# Mutating a helical minibinder against a DUF2513 domain protein

The starting design is an 85-residue minibinder that lays its second and third helices against the target, a DUF2513 domain-containing protein from Campylobacterales.

Target sequence: MKRDLDLIREIMLVLEDEMEYGKNFTSDKLFEIMQNKTLSLAKLTYHIGLLVEGNFIRAKELKTYSDGSIFTINTITSEGQDFLDTIRQKDTWEIVKENAVKIGGFTLPLIVELGKDYLKKQIGLIGL

Starting binder sequence: SSGLSEEEQRELIEEVRELYDRLKDFQAQNPDQESFVNRVLDTISKQLDEAERQLENDGSMSPDTLDEMFQIVDFVYDFLRDAEQ

Predicted starting complex, target first:
């Protein structure tokens, strides 16, 4: 299963919009909101797992025998908020992806660093 | 064998069975959660079958099976505690 950066961004945007403070949010509910012709439950839960491993979200996991894990997501972490702040705007996101391709690959920490670097340059160019 | 006695392992199985029943009751009260709860119940049922098979045939659950049973307990308690607030 290959990483899908656009899916990672969309998961985080949906969680930001749909999660309520102090309440768990299920991966099945997330799938219901996001499902389309190409998104499988297995693909979604794989990417949720990447976000948990990257410490962008906090969740409890129950491993299953079939369609990947079941998650109950309880928190977007401060690292996840930093990611959202760097990639929420589509223009910033496209530039970050372009730079990641130019380097020849990406990890979630690299994506955050590229977004922060781009934003610093924009502030420096504007805040003069 | 694990650090749990056979009696303690049987108590763990019974705790997981009780959580299974609580999830069934939750599902009856919350039909919008049916898909989620069905996937959790299916996972629990298969894990209970394996745990009981190991206890019956081997005298003890493997360390991995014990870990999975504890994860079920933690997962389900956390979910029900939040959902029943």
């Amino acid at each position: 299963m290959k990483r899908d950066l656009d899916l990672i961004r969309e998961i985080m945007l949906v969680l930001e919009d749909e999660m309520e403070y102090g309440k768990n949010f299920t991966s099945d509910k997330l799938f219901e909101i996001m499902q389309n012709k190409t998104l499988s439950l297995a693909k979604l839960t794989y990417h949720i797992g990447l976000l948990v491993e990257g410490n962008f979200i906090r969740a409890k996991e129950l491993k299953t025998y079939s369609d990947g894990s079941i998650f109950t997501i309880n928190t977007i972490t401060s690292e996840g908020q930093d990611f959202l702040d760097t990639i929420r705007q589509k223009d910033t996101w496209e530039i970050v992806k372009e730079n990641a391709v130019k380097i020849g690959g990406f990890t979630l920490p690299l994506i955050v660093e590229l977004g922060k670097d781009y934003l610093k340059k924009q502030i420096g160019l504007i805040g003069l | 064998s694990s650090g749990l006695s056979e009696e303690e392992q049987r108590e763990l199985i019974e705790e997981v069975r009780e959580l299974y029943d609580r999830l069934k009751d939750f599902q009856a009260q919350n039909p919008d959660q049916e898909s989620f709860v069905n996937r959790v119940l299916d996972t629990i049922s298969k894990q209970l079958d394996e745990a009981e098979r190991q206890l019956e045939n081997d005298g003890s659950m493997s360390p991995d099976t014990l870990d999975e049973m504890f994860q079920i307990v933690d997962f389900v308690y956390d979910f029900l505690r939040d959902a029943e607030q």

On the binder's helix 2, Phe36, Val40 and Thr43 cover a strand surface around the target's Leu62, Ile70 and Thr72. The binder's Ser35 and Arg39 meet the target's Asp28, while its Lys46 and Gln47 reach a target loop at Tyr65. On helix 3, Phe75 lies across the same strands, Asp74 and Asp78 meet the target's Lys60, and Asp82 reaches the loop holding the target's Lys23 and Asn24.

All structures and binding changes described here are computed, not measured in the lab. Each variant is built on the running best, initially the starting design, and all mutations are in the binder.

## S35K+V40N+T43V

All three positions lie on helix 2. Ser35 hydrogen-bonds to the target's Asp28, Val40 rests against the target's Leu62 and Ile70, and Thr43 also touches Leu62. When S35K+V40N+T43V is introduced into the running best, predicted binding is greatly weakened.

The variant cannot be placed reliably on the target, so its contacts are unknown. A polar asparagine facing two hydrophobic side chains is a plausible problem, but the mutations cannot be judged separately. The starting design stays.

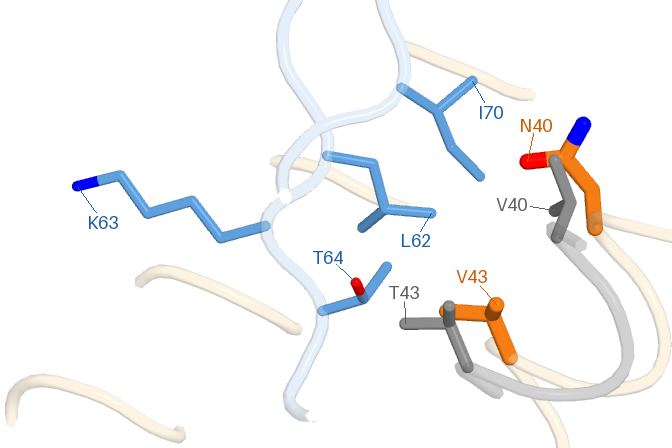
T43V and V40N near the target's Leu62, Lys63, Thr64 and Ile70, with old side chains gray, new ones orange and target residues blue. The close-ups each come from a single predicted structure, whose polar contacts are dashed; the text goes by what most predictions agree on, which may be fewer bonds.

## V40Y

This mutation puts a large aromatic ring in place of the valine that sits against the target's Leu62 and Ile70. Versus the running best, the V40Y variant is predicted to be a much weaker binder.

Tyr40 keeps Ile70 but leaves Leu62, reaching over to hydrogen-bond with the target's Asp28. The binder's Ser35 loses its own bond to Asp28, and its Phe36 loses the target's Thr26 and Ile70. Despite some new contacts at the edges, the ring probably crowds a space suited to a small side chain. Val40 is retained.

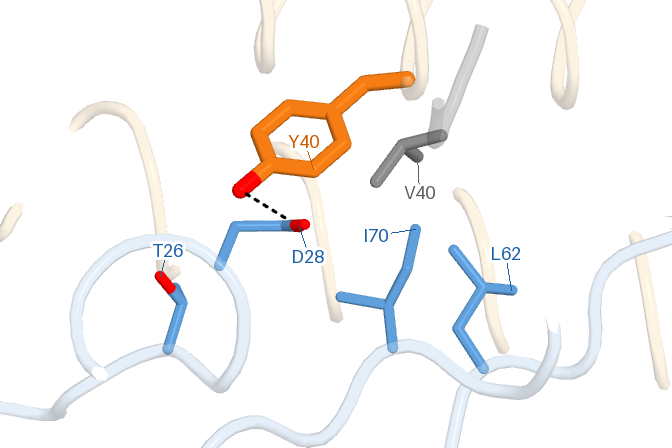
V40Y with the target's Thr26, Asp28, Leu62 and Ile70.

## K46L+F75I+D82E

Lys46 leans on the target's Tyr65. Phe75 spans the target's Lys60, Glu61, Leu62, Ile70 and Thr72, while Asp82 touches its Lys23 and Asn24 and bonds to the Asn24 backbone. With K46L+F75I+D82E in place, predicted binding stays level.

Leu46 still meets Tyr65, and the smaller Ile75 keeps Lys60 through Leu62 but falls short of Ile70 and Thr72. Glu82 preserves the backbone bond and adds one to the Asn24 side chain. The binder's Asp78 gives up Asn24 and forms a salt bridge with Lys60. Gains and losses may cancel, and the variant is not adopted.

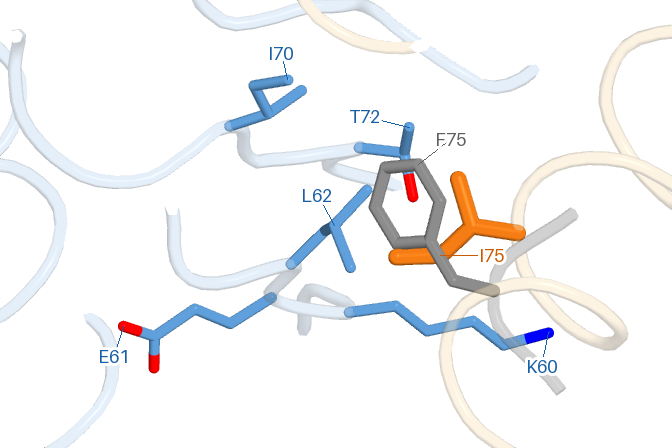
F75I with the target's Lys60, Glu61, Leu62, Ile70 and Thr72.

## F36N

The ring of Phe36, on helix 2, covers the target's Thr26, Asp28, Ile70 and Thr72. Once F36N is made, binding is expected to decrease relative to the running best.

Asn36 hydrogen-bonds to the target's Thr26 and to the backbone of its Asn24 and Thr26, but the rest of the ring's footprint is gone. The binder's Val40 also leaves the target's Leu62, and its Arg39 leaves Leu41. The new polar bonds seem to repay only part of the lost packing, and Phe36 stays.

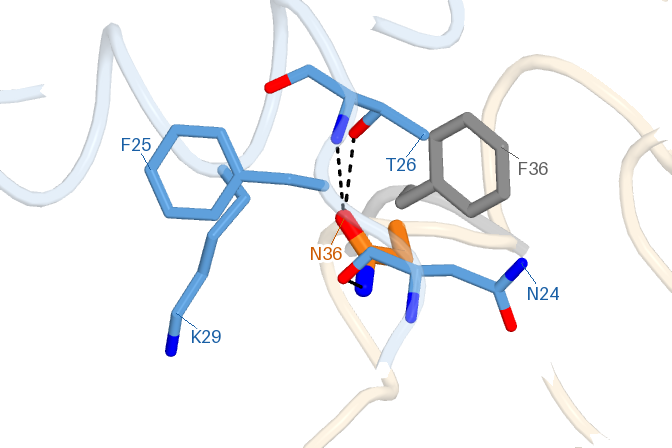
F36N with the target's Asn24, Phe25, Thr26 and Lys29, the old binder overlaid on the new pose.

## Q71N

Gln71, on helix 3, has no lasting contact with the target, and asparagine is the same amide with one less methylene. The Q71N variant gives a predicted gain in affinity.

Asn71 hydrogen-bonds to the backbone of the target's Glu61, while the binder's Ser35 loses its bond to Asp28. The new bond may help, or a shorter side chain may simply fit better beside this strand. Q71N is carried forward as the running best.

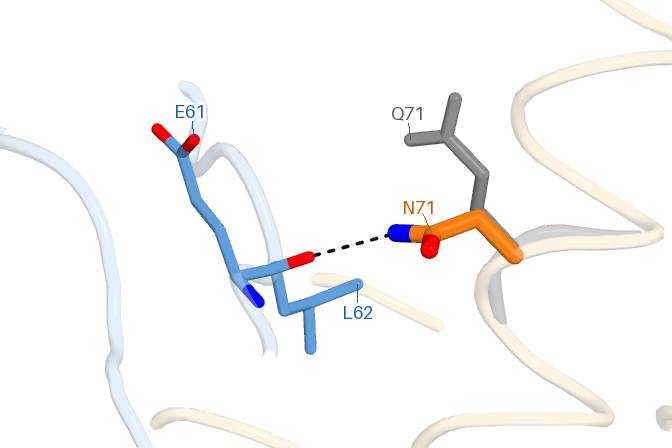
Q71N with the target's Glu61 and Leu62.

## F75E+F79H+D82H

Along helix 3, Phe75 lies over the target's Lys60, Glu61, Leu62 and Thr72, Phe79 grazes its Thr26 and Thr72, and Asp82 meets its Lys23 and Asn24. When these mutations enter the running best, modelled binding is sharply weakened.

Glu75 and His79 both hydrogen-bond to Thr72, and His82 bonds to the backbone of the target's Gly22. The broad contact at position 75 disappears, however, and the binder's Val40 loses the target's Ile70. Trading hydrophobic cover for polar groups is a likely cost, though no single mutation can be blamed. None is kept.

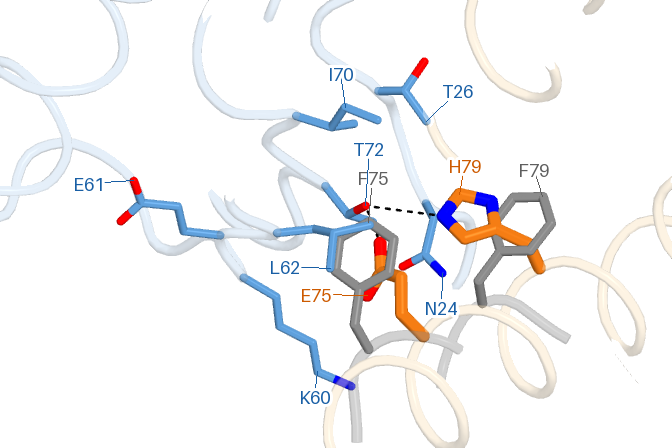
F75E and F79H with the target's Asn24, Thr26, Lys60, Glu61, Leu62, Ile70 and Thr72.

## R39Y+V40N+D74K

Arg39 forms a salt bridge with the target's Asp28 and lies along its Leu41 and Ile70. Val40 touches the target's Leu62 and Ile70, and Asp74 pairs with its Lys60. Versus the running best, this variant is predicted to be by far the weaker binder.

No dependable binding mode emerges. The mutations remove the partners in both salt bridges, would set lysine against lysine, and again make position 40 polar. Any of these could be responsible, and the variant is dropped.

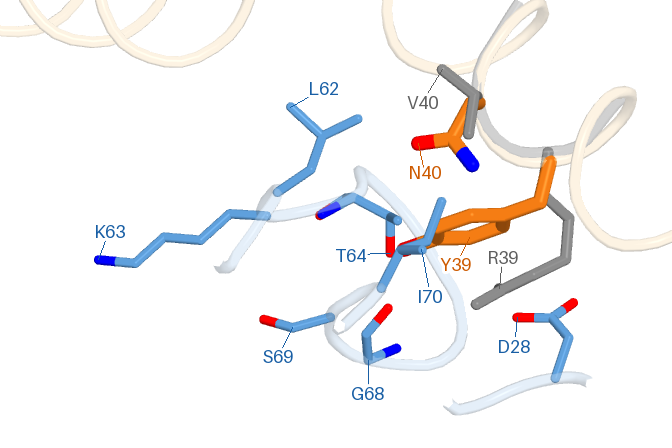
R39Y and V40N overlaid on the earlier design's pose, with the target's Asp28, Leu62, Lys63, Thr64, Gly68, Ser69 and Ile70.

## K46E

This mutation reverses the charge of the helix 2 residue that leans on the target's Tyr65. With K46E in place, computed binding holds steady.

Glu46 rests against Tyr65 much as lysine does. The contact probably relies on the side chain's carbons more than on its charged tip. The running best is unchanged.

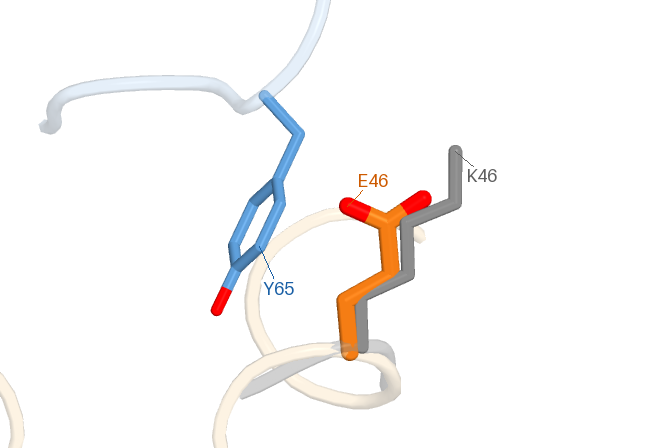
K46E with the target's Tyr65.

## E50S

Glu50, one turn further along helix 2, only brushes the target's Tyr65. Once it is shortened to serine, binding is expected to stay level with the running best.

Ser50 makes no persistent contact, which suggests that this position lies outside the working interface. The mutation is not carried forward.

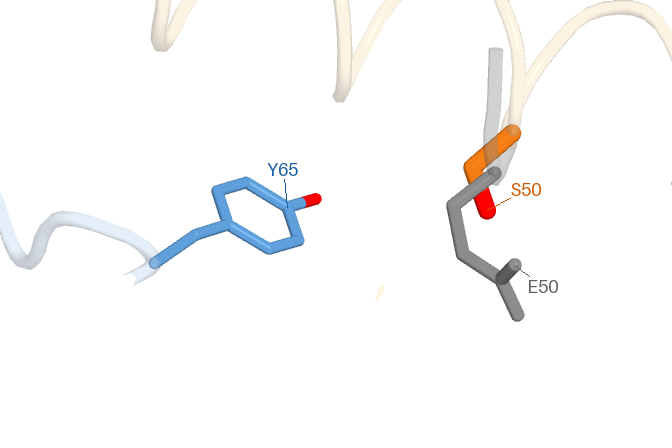
E50S with the target's Tyr65.

## K46E+I72L+D82I

Lys46 contacts the target's Tyr65, and the binder's Ile72 just reaches the target's Leu62. Asp82 sits against the target's Lys23 and Asn24 and bonds to the Asn24 backbone. For K46E+I72L+D82I, the prediction is an affinity gain.

Glu46 keeps Tyr65, Leu72 settles against Leu62, and Ile82 stays on Lys23 and Asn24 without the hydrogen bond. The binder's Phe79 now touches Asn24 and bonds to it through its own backbone. Ser35 regains its bond to the target's Asp28, while Gln47 and Asp78 lose theirs to Tyr65 and Asn24.

Since K46E alone makes little predicted difference, closer nonpolar packing along helix 3 is the likelier cause, but I72L and D82I cannot be separated. All three mutations join Q71N in the running best.

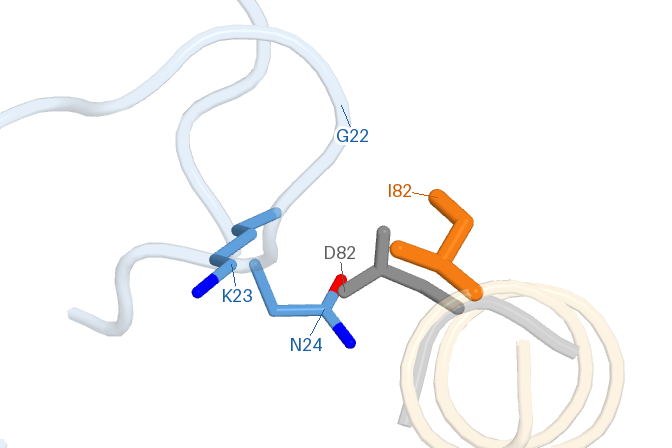
D82I with the target's Gly22, Lys23 and Asn24.

## F36Y+R39Q+N71V

Phe36 covers the target's Thr26, Asp28, Ile70 and Thr72, Arg39 pairs with its Asp28, and Asn71 bonds to its Glu61 backbone. When F36Y+R39Q+N71V is introduced, predicted binding is severely weakened.

The binder is modelled on a different part of the target. Tyr36 meets the target's Ala100, Gly104 and Leu108, Gln39 also meets Leu108, and Val71 lies by Trp93, Gly115 and Lys116. The move probably reflects a lost fit at the original site, though the responsible mutation is unknown. The variant is discarded.

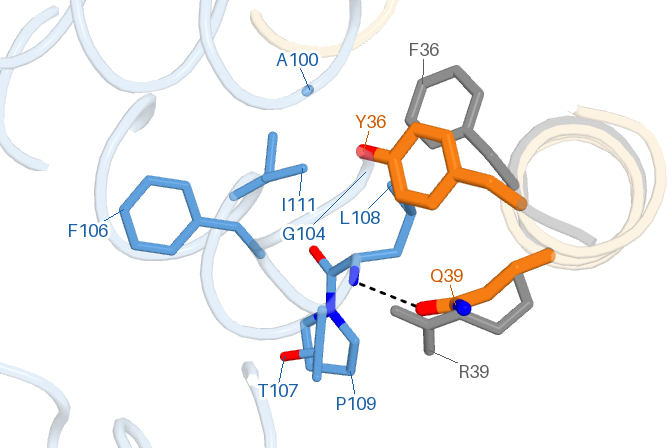
F36Y and R39Q with the target's Ala100, Gly104, Phe106, Thr107, Leu108, Pro109 and Ile111, the old binder overlaid on the new pose.

## R39D

Arg39 offers a positive charge to the target's Asp28 and a long stem to its Leu41 and Ile70. Versus the running best, the R39D variant is expected to be a far weaker binder.

Asp39 makes only a glancing contact with Ile70. The binder's Ser35 loses Asp28, and its Val40 loses the target's Leu62. A short acid supplies neither the reach nor the charge of arginine and probably repels Asp28. Arg39 stays.

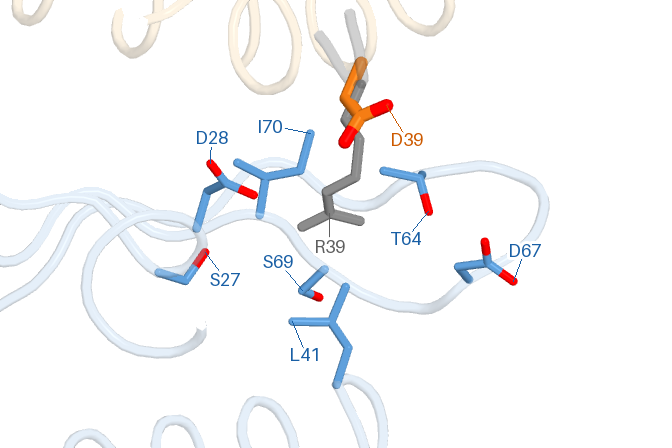
R39D with the target's Ser27, Asp28, Leu41, Thr64, Asp67, Ser69 and Ile70.

## N71T

Asn71 hydrogen-bonds to the backbone of the target's Glu61. With threonine in its place, predicted binding is about level.

Thr71 only skims Glu61, so the hydrogen bond appears dispensable. The advantage over the original glutamine may lie in having a compact polar side chain here. The running best keeps Asn71.

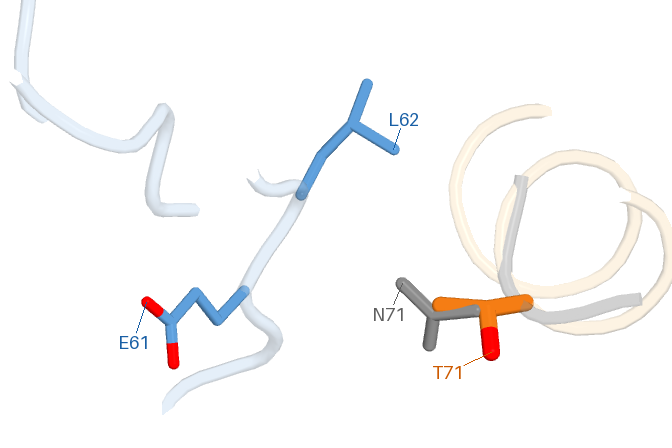
N71T with the target's Glu61 and Leu62.

## T43W+D74Y+A83T

Thr43 touches the target's Leu62, Asp74 forms a salt bridge with its Lys60, and Ala83 lightly contacts its Asn24. Once these mutations are made, binding is expected to drop far below that of the running best.

Trp43 spreads over the target's Leu62, Thr64 and Tyr65, while Tyr74 and Thr83 find no stable partner. The binder's Glu46 and Gln47 lose Tyr65, and its Asn71 loses the Glu61 bond. The bulky indole may displace its neighbors, but the missing salt bridge could matter as much. The variant is set aside.

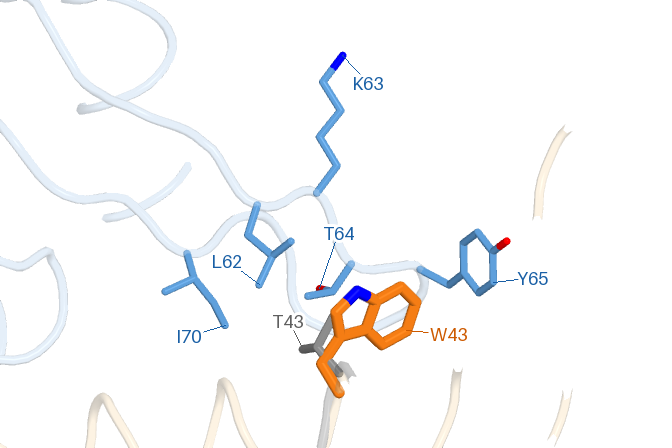
T43W with the target's Leu62, Lys63, Thr64, Tyr65 and Ile70.

## E46N

Glu46 lies against the target's Tyr65, and asparagine is shorter and uncharged. The E46N variant comes out at parity in predicted affinity.

Asn46 keeps the Tyr65 contact, as lysine, leucine and glutamate all do, so this edge position seems to ask little of its side chain. Glu46 remains.

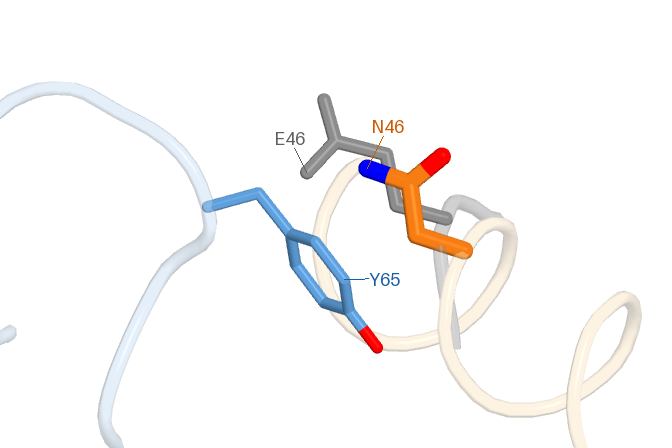
E46N with the target's Tyr65.

## F36M

Methionine offers a flexible hydrophobic chain in place of the ring that covers the target's Thr26, Asp28, Ile70 and Thr72. When F36M is introduced into the running best, computed binding is greatly weakened.

Met36 keeps all of these but Thr72. The binder's Arg39 leaves the target's Leu41 and bonds to the backbone of its Asp67 and Gly68, and Ser35 loses Asp28. Asparagine at position 36 also gives up Thr72 and disturbs these neighbors, so the flat, rigid ring probably helps seat helix 2. The contacts do not fully explain so large a loss. Phe36 is retained.

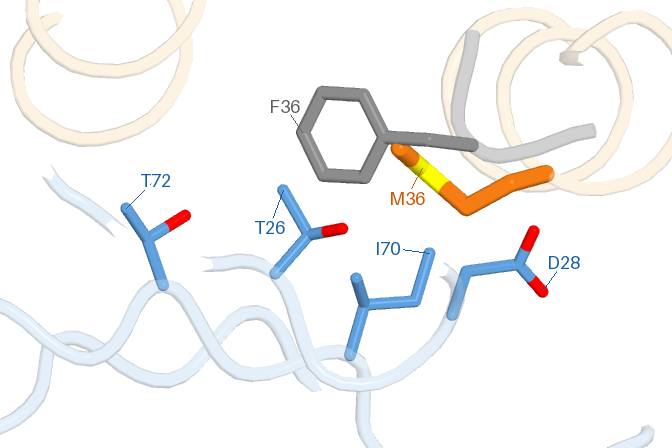
F36M with the target's Thr26, Asp28, Ile70 and Thr72.

## The final design

The best design overall is K46E+Q71N+I72L+D82I. It is predicted to bind better than the starting design, and its interface is modelled with confidence.

Final binder sequence: SSGLSEEEQRELIEEVRELYDRLKDFQAQNPDQESFVNRVLDTISEQLDEAERQLENDGSMSPDTLDEMFNLVDFVYDFLRIAEQ

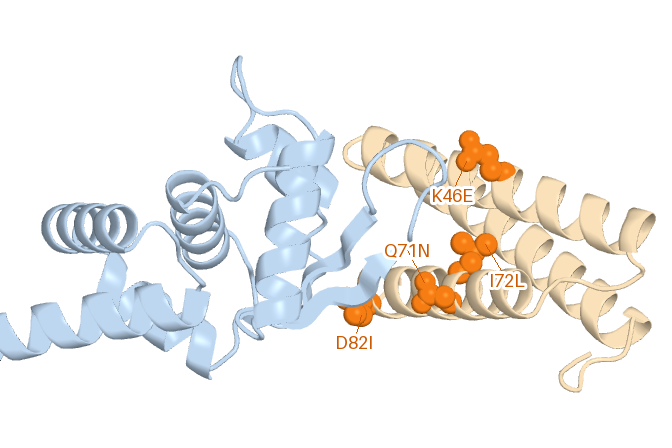
The whole final complex, with the target pale blue, the binder pale orange and the side chains that differ from the start as orange spheres.

## What this target wants from a binder

The predictions favor keeping the center of helix 2 intact. That means phenylalanine at binder position 36 over the target's Thr26, Ile70 and Thr72, arginine at 39 against its Asp28, and a small hydrophobe such as valine at 40 against its Leu62 and Ile70.

On helix 3, they favor a compact polar residue at 71, either asparagine or threonine, beside the target's Glu61. Leucine at 72 against the target's Leu62 and isoleucine at 82 against its Lys23 and Asn24 are favored as a set. A hydrophobe at 75, Phe79, the Asp74 salt bridge to the target's Lys60 and a small residue at 43 also look worth keeping, though that evidence comes only from combined mutations. Binder positions 46 and 50, near the target's Tyr65, tolerate the changes tried.

The predictions argue against an acid at 39, a bulky ring at 40, and replacing the ring at 36 with either a polar or a flexible side chain. Extra hydrogen bonds do not appear to make up for lost packing at the center of this interface.